# Editing a nanobody against a DUF1488 protein

The target was a bacterial DUF1488 domain-containing protein.

Target sequence: MTTRGFHRTLRGYHDGYRFVLTITSSDHDVFSYTAAVDGTEVELRPEGLIRSKSDAMQLGMAAVERHVAGLASRR

Starting nanobody, numbered sequentially along the chain: DVQLQASGGGSVQAGGSLRLSCVASQNISGYVVMGWYRQVPGSQRERVALIFGSEGFPAGSVEGRFTISRDNAKNSIYLQMNNLKPEDSAVYYCRAMGKRSYWGQGTQVTVSS

This is the structural model for those sequences.
């Protein structure tokens, strides 16, 4: 029997950097995310419980945006 | 460069509805991530909703009231705003994210009690 969880992997670009964002939940009640930019796993903020896929998406994109901003500023 | 034109703002009473439109100058199928943001004077722009491909992700504060959608044939994204509240009053901006990020011009939404 397949799980009833949520799993979504999203790929795109932000300011020329490739990102991969993954959102998961085992019960559609508490969500988790991971993110990578150009293959490098992005540092995640400590968070409380994430209660929706949309909030996980918003936090994941914020992490991607922060990481990309840091890369752009290094040069 | 992509030009984004946002429209559909206006004045409504609380409980009302508005539909915002954002038309791109180029084909938007290559912009997997697009979205709507809003800003009140003196604050930073707030993410309201993102769309990945055809799947929308509204912020928790507007979930159940706002729906983001995409129509690639019209090079457009939309924000359907229902059950509007005075705290939704802001300038709304659309955004496209890709090789470069682009912002549209704002459209004012004013909700009176």
């Amino acid at each position: 029997m397949t799980t009833r969880g949520f799993h979504r992997t999203l790929r795109g670009y932000h300011d020329g950097y490739r990102f991969v964002l993954t959102i998961t939940s085992s019960d559609h009640d508490v969500f988790s995310y991971t993110a990578a930019v150009d293959g490098t796993e992005v540092e995640l903020r400590p968070e409380g419980l994430i209660r929706s896929k949309s909030d996980a998406m918003q936090l994941g994109m914020a992490a991607v945006e922060r990481h990309v901003a840091g890369l752009a500023s290094r040069r | 460069d992509v030009q984004l034109q946002a429209s559909g703002g206006g004045s409504v009473q609380a409980g009302g509805s508005l539909r915002l439109s954002c038309v791109a100058s180029q084909n938007i199928s290559g912009y997997v991530v697009m979205g709507w943001y809003r800003q009140v004077p003196g604050s930073q722009r707030e993410r309201v909703a993102l769309i990945f491909g055809s799947e929308g992700f509204p912020a928790g504060s507007v979930e159940g009231r706002f729906t983001i959608s995409r129509d690639n044939a019209k090079n457009s994204i939309y924000l359907q705003m229902n059950n509007l509240k005075p705290e939704d009053s802001a300038v709304y901006y659309c955004r496209a994210m890709g090789k470069r990020s682009y912002w549209g011009q704002g459209t004012q939404v004013t909700v009176s009690s």

Nothing was measured in a lab: every structure and outcome here came from computer predictions.

## Variant 1: P58I

With P58I applied, binding was predicted to stay about the same. The binder's Pro58, in CDR2, hydrogen-bonded through its backbone to the target's Ser54, and isoleucine kept that bond. A backbone contact needs no particular side chain, which may explain the tolerance. The starting design remained the running best.

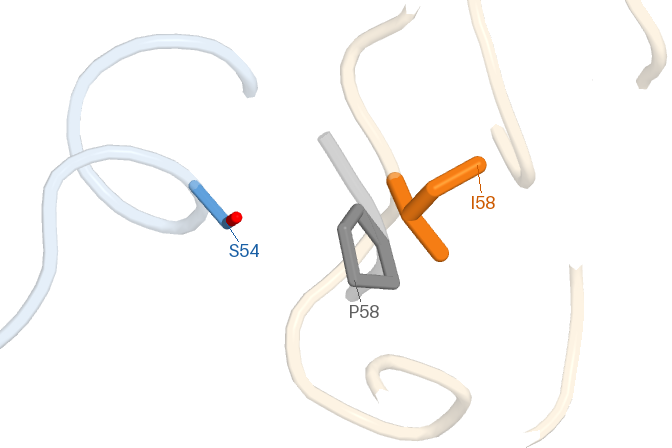
P58I beside target Ser54, with the old side chain in gray, the new one in orange and the target residue in blue. Here and below, any dashes link polar atoms that lie close in one sampled model; some don't hold up in repeat predictions, and the text doesn't count them.

## Variant 2: L50R and S101N

Putting L50R and S101N into the binder lowered its predicted affinity. Leu50, in CDR2, had rested against Gln58 and Met61 on a target helix. Arginine kept the Met61 contact and formed a salt bridge with target Glu65, but the binder's Met97 lost touch with Met61. In CDR3, Asn101 still engaged target Asp15, as serine had, and added a hydrogen bond to His14. The new polar contacts may not have made up for disturbed hydrophobic packing, and neither edit was kept.

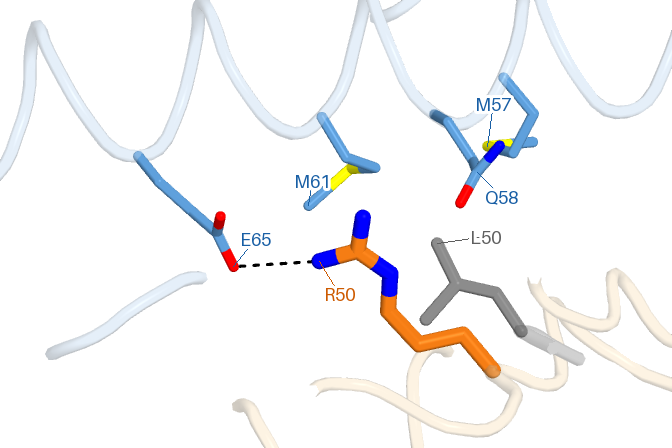
L50R with target Met57, Gln58, Met61 and Glu65.

## Variant 3: L50V and G98V

With L50V and G98V installed, the nanobody was predicted to be a far poorer binder. It could not be placed reliably on the target, so only the old contacts offered clues. Valine has less reach than Leu50 had toward target Gln58 and Met61. In CDR3, its branched side chain might also have strained the backbone through which Gly98 bonded to target Tyr13 and Asp15.

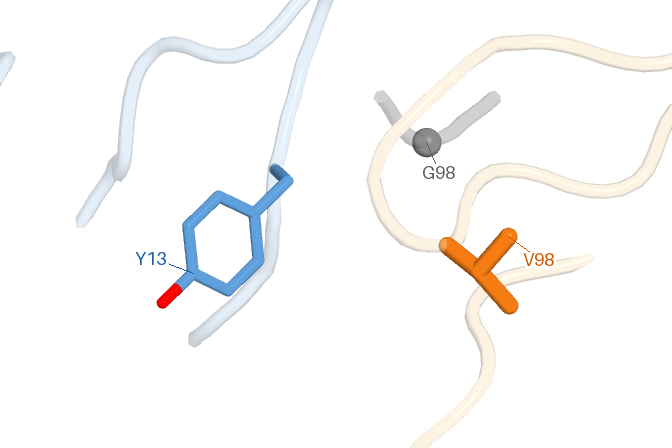
G98V with target Tyr13.

## Variant 4: L50T and S101P

When L50T and S101P were applied, the modelled hold on the target weakened sharply, leaving no dependable binding arrangement. Threonine is shorter and more polar than the leucine that had lain against target Met61. Proline restricts the backbone and removes its amide hydrogen, a possible problem where Ser101 had made a backbone hydrogen bond to target Asp15. Either edit could have been responsible.

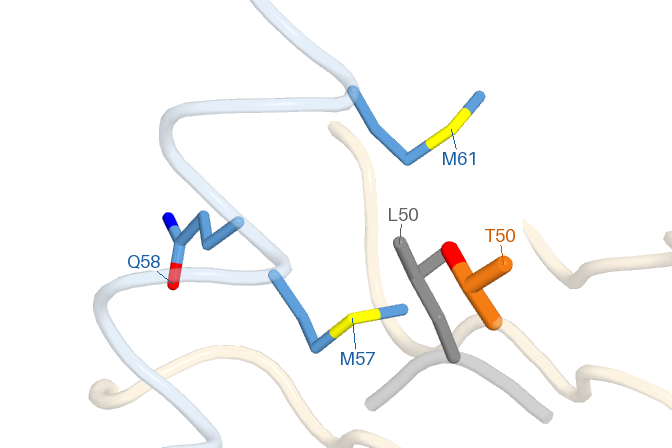
L50T with target Met57, Gln58 and Met61.

## Variant 5: L50K and F52G

Introducing L50K and F52G made predicted affinity fall steeply, and the binder's position became uncertain. Phe52, in CDR2, had covered a hydrophobic patch formed by the target's strand residues Leu10 and Phe19 and helix residues Met57 and Met61. Removing that ring while placing a charged lysine nearby probably left the patch without a suitable partner. The starting design was still the running best.

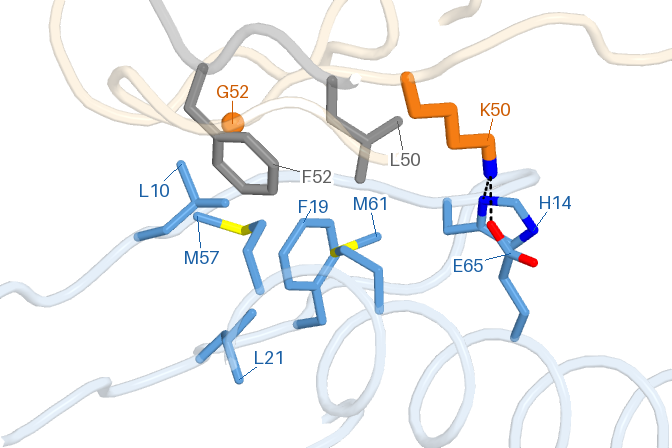
F52G and L50K with target residues including Leu10, Phe19, Met57 and Met61.

## Variant 6: K99Q

With K99Q in place, the nanobody was predicted to be a better binder. Like lysine, glutamine at this CDR3 position formed a backbone-to-backbone hydrogen bond with target Gly16. Elsewhere, the binder's Tyr37 gained a hydrogen bond to target Glu65. That bond or the removal of a positive charge may have helped, but the local contact did not explain the gain. This variant became the running best.

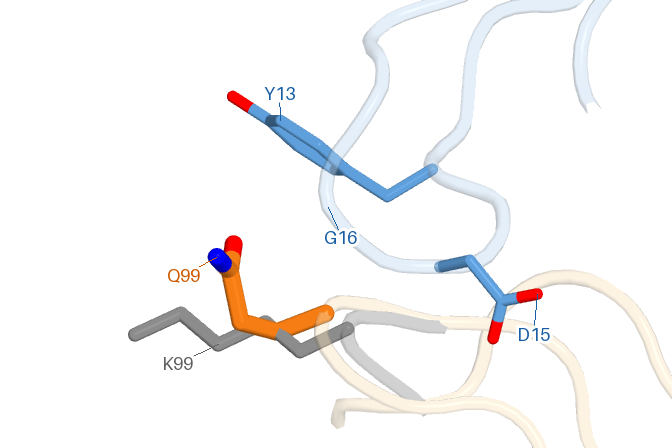
K99Q with target Tyr13, Asp15 and Gly16.

## Variant 7: R95H

Once R95H was applied, binding was expected to weaken greatly. Arg95, in CDR3, had formed a salt bridge with target Glu65, whereas histidine found no lasting contact. Binder Val33 also lost its packing against target Phe19, and backbone bonds to target Tyr13 and Asp55 disappeared. Histidine is shorter and mostly uncharged, so it probably could not replace arginine beside an acidic partner. Arg95 stayed.

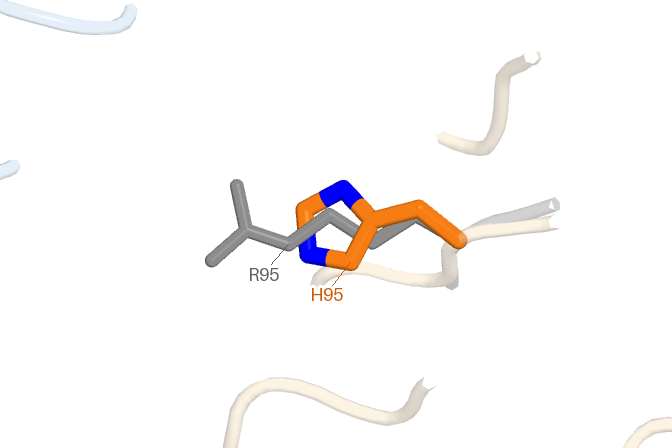
R95H, with the old binder laid onto the new pose and no target residue close enough to draw.

## Variant 8: V33A and P58I

Adding V33A and P58I to the running best cut predicted affinity sharply. Val33, in CDR1, had touched target Phe19, and the smaller alanine made no stable contact. Ile58 formed a backbone bond to target Ser54, while binder Phe57 and Gly60 lost theirs to the target helix. P58I alone had been neutral in the starting design, so suspicion fell on V33A, although the edits could have interacted. Both were dropped.

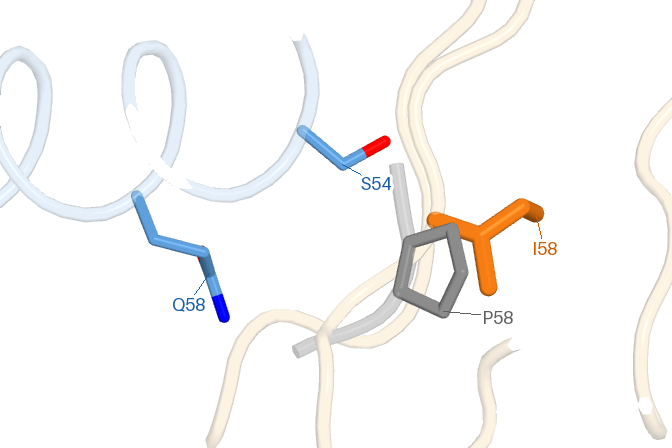
P58I with target Ser54 and Gln58.

## Variant 9: E55W and G98V

Carrying E55W and G98V, the nanobody was modelled as a much poorer binder, with no trustworthy placement on the target. Glu55, in CDR2, had formed salt bridges with target Arg8 and Lys53, which a bulky, neutral tryptophan cannot do. Gly98 had paired with the target backbone at Tyr13, Asp15 and Gly16. Valine there had now appeared in two large losses, but never alone, so its share was unclear.

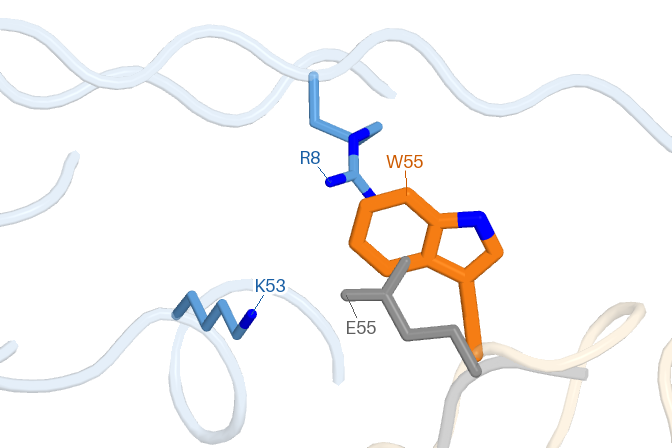
E55W with target Arg8 and Lys53, the variant laid onto the earlier design's pose.

## Variant 10: L50W and M97V

When L50W and M97V were applied, computed binding became far weaker. Trp50 kept leucine's contact with target Met61 and also reached Met57. In CDR3, however, Met97 had stretched across target His14, Met61 and Glu65, and valine touched only His14. The bond from binder Tyr37 to target Glu65 vanished too. Lost reach at position 97, crowding by tryptophan, or both could account for the decline.

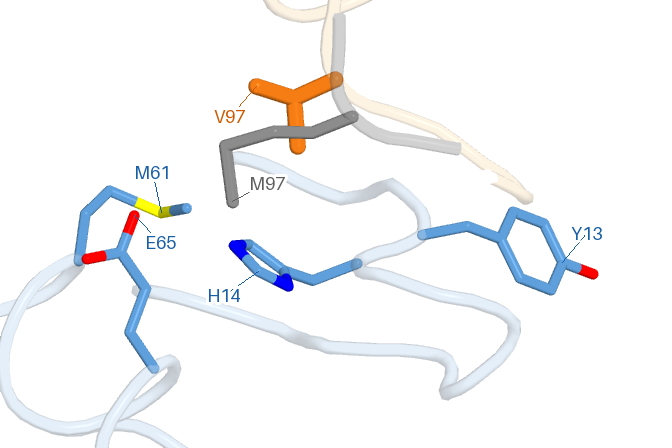
M97V with target Tyr13, His14, Met61 and Glu65.

## Variant 11: V33P and G98H

Putting V33P and G98H into the binder raised its predicted affinity. Pro33 sat against target Gly12, where valine had contacted Phe19. His98 only grazed target Tyr13, giving up glycine's backbone bonds. Meanwhile, the binder's framework residue Arg47 traded packing against target Ala62 for Met61 and gained a bond to the Gln58 backbone, and binder Leu50 reached target Met57.

Proline's compact ring may have fitted well over the strand at Gly12, which has no side chain in the way, letting the interface settle differently. Both edits joined K99Q in the running best.

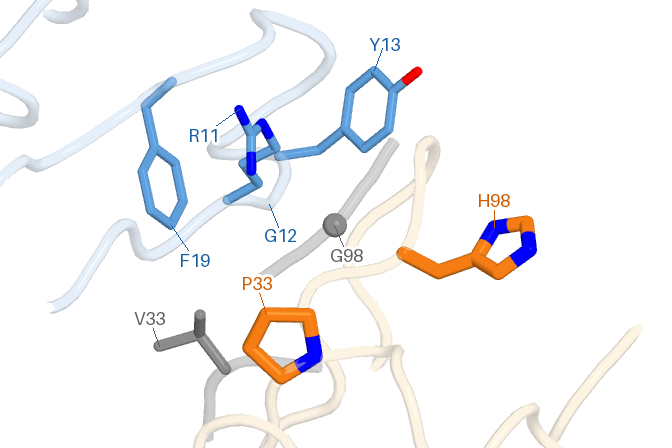
G98H and V33P with target Arg11, Gly12, Tyr13 and Phe19.

## Variant 12: F52V and F57L

With F52V and F57L installed, the nanobody was expected to be a far inferior binder, and no convincing complex emerged. Both CDR2 phenylalanines had pressed against target Leu10 and Met57, with Phe52 extending to Phe19 and Phe57 to Lys53 and Ser54. The replacements were still hydrophobic but smaller, suggesting that this surface needed the size or flat shape of at least one ring.

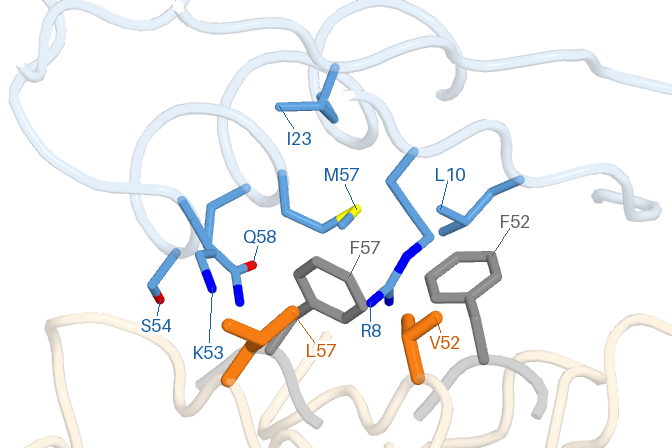
F57L and F52V with target residues including Leu10, Lys53, Ser54 and Met57.

## Variant 13: L50N and F52L

Applying L50N and F52L greatly weakened predicted binding and again left the binder's placement unresolved. Leu50 had contacted target Met57, next to the patch under Phe52. Asparagine's polar amide is a poor match for methionine, and leucine covers less area than phenylalanine. Together they probably eroded the hydrophobic center of the interface, and the running best stood.

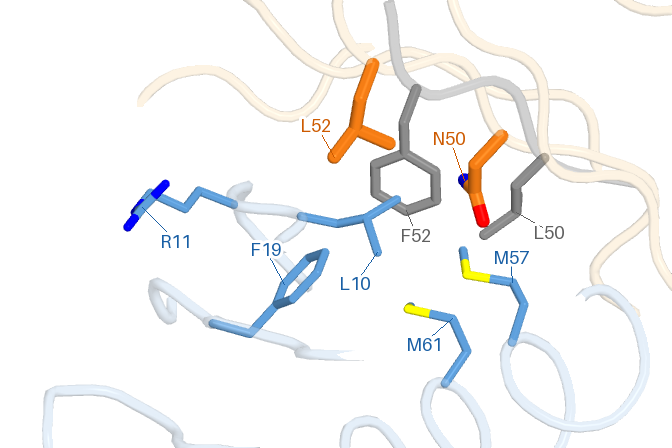
F52L and L50N with target Leu10, Arg11, Phe19, Met57 and Met61.

## Variant 14: G30S and G56P

When G30S and G56P went into the binder, predicted affinity rose. Position 30, in CDR1, had no consistent target contact before or after, and position 56, in CDR2, only brushed target Lys53 and Ser54 either way. The contacts therefore gave no explanation. Replacing flexible glycines might have steadied the loops in their binding shapes. Both edits were carried into the new running best.

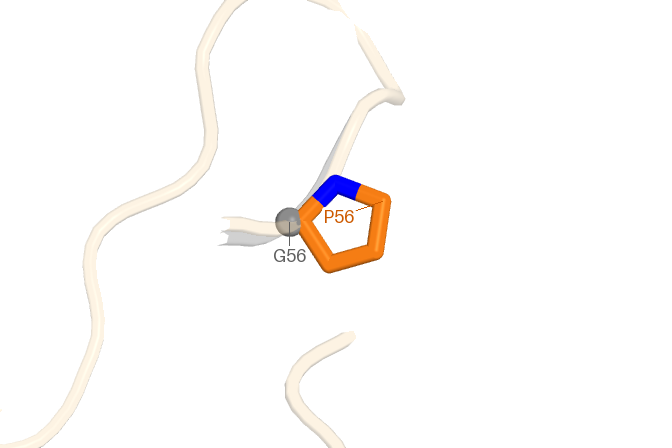
G56P, with no target residue close enough to draw.

## Variant 15: F57I and M97L

With F57I and M97L in place, the nanobody was predicted to be a much worse binder. Ile57 kept target Met57 and picked up Gln58, but lost the ring's contacts with Leu10, Lys53 and Ser54. Leu97 preserved methionine's backbone bond to target Tyr13 and its packing against Phe19, yet no longer reached Met61. Each original side chain had spanned strand and helix, a job the replacements seemed too short to do.

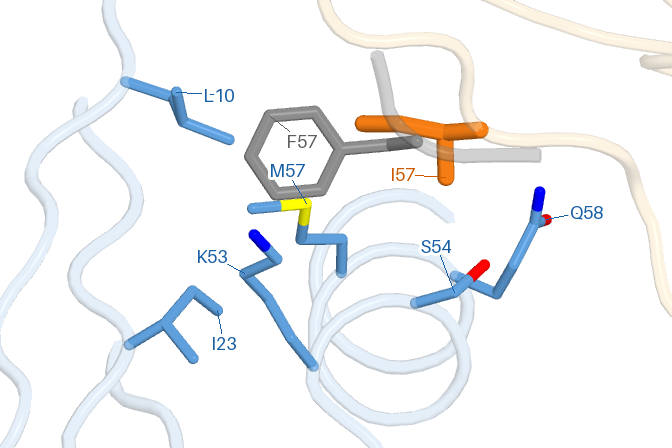
F57I with target Leu10, Ile23, Lys53, Ser54, Met57 and Gln58.

## Variant 16: F52Y and E55D

Once F52Y and E55D were applied, binding was expected to weaken. Tyr52 hydrogen-bonded to the backbone of target Thr9 and stayed against Leu10, but left Phe19 and Met57. Asp55 retained the salt bridges to target Arg8 and Lys53 without the longer glutamate's packing against them. Both edits thus gave up packing, which the added hydrogen bond apparently did not repay. Neither was kept.

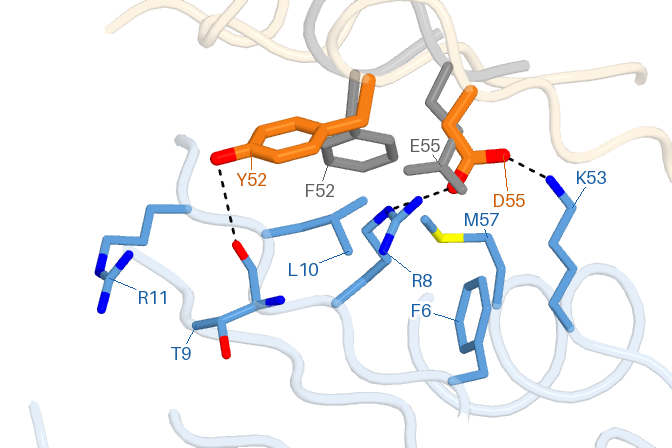
F52Y and E55D with target residues including Arg8, Thr9, Leu10, Phe19, Lys53 and Met57.

## Variant 17: P33V

Putting P33V into the running best sent predicted affinity sharply down. The restored valine lost proline's contact with target Gly12 and only skimmed Phe19. Binder Arg95 also lost a salt bridge, which by this stage it had been making with target Asp15. This single edit showed that Pro33 mattered in this background, perhaps by helping position CDR3, but it did not reveal what His98 contributed.

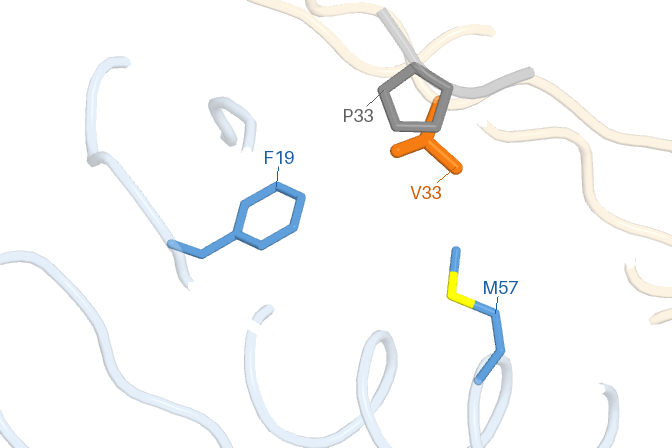
P33V with target Phe19 and Met57, the old binder laid onto the new pose.

## Variant 18: P56H and P58Y

With P56H and P58Y installed, the nanobody was modelled as a poorer binder. Both prolines had made only glancing contact, whereas His56 and Tyr58 formed backbone hydrogen bonds to target Lys53 and Ser54, respectively. However, binder Phe52 lost its packing against target Met57. One or both prolines may have helped shape CDR2 for that contact, and both were retained.

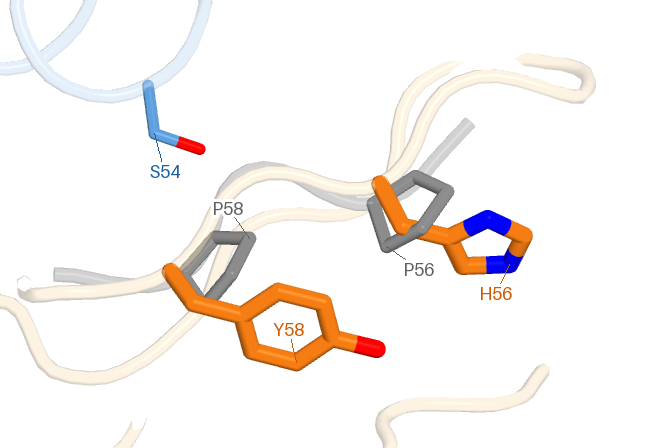
P56H and P58Y with target Ser54.

## What this target wants from a binder

The best design overall was variant 14, which carried G30S, V33P, G56P, G98H and K99Q. It was predicted to bind far better than the start, with a confidently modelled interface.

Final sequence: DVQLQASGGGSVQAGGSLRLSCVASQNISSYVPMGWYRQVPGSQRERVALIFGSEPFPAGSVEGRFTISRDNAKNSIYLQMNNLKPEDSAVYYCRAMHQRSYWGQGTQVTVSS

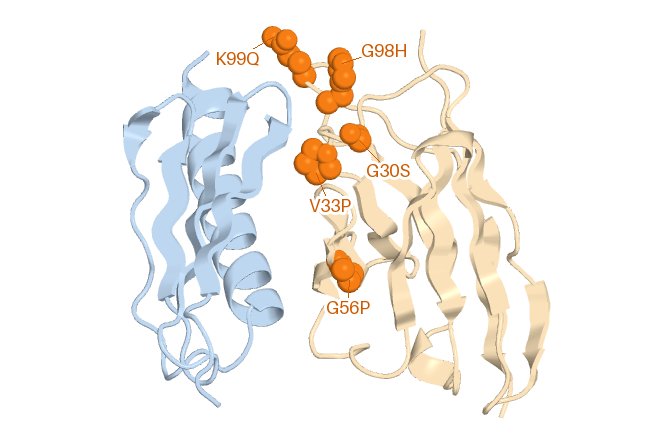
The final complex, with the target in pale blue, the binder in pale orange and side chains that differ from the start as orange spheres.

The predictions favored a hydrophobic center spanning the target's strands and helix. Binder Phe52 and Phe57, supported by Leu50 and the long Met97, covered target Leu10, Phe19, Met57 and Met61. Every variant that changed any of these binder residues fared worse, though always with two edits at once, so their individual importance remained uncertain.

Around that center, the predictions favored long, charged side chains: binder Glu55 against target Arg8 and Lys53, binder Arg95 against target Asp15 and His14, and the never-edited binder Arg47 against target Glu65 and Gln58. They also preferred proline at binder position 33, over target Gly12, and glutamine rather than lysine at 99, which ended up against target Tyr13. Binder Ser30 and Pro56 helped as a pair, while His98 was at least tolerated.

The changes to avoid, on this evidence, were shrinking the central side chains or making them polar, removing the charges beside them, and trading packing for extra hydrogen bonds.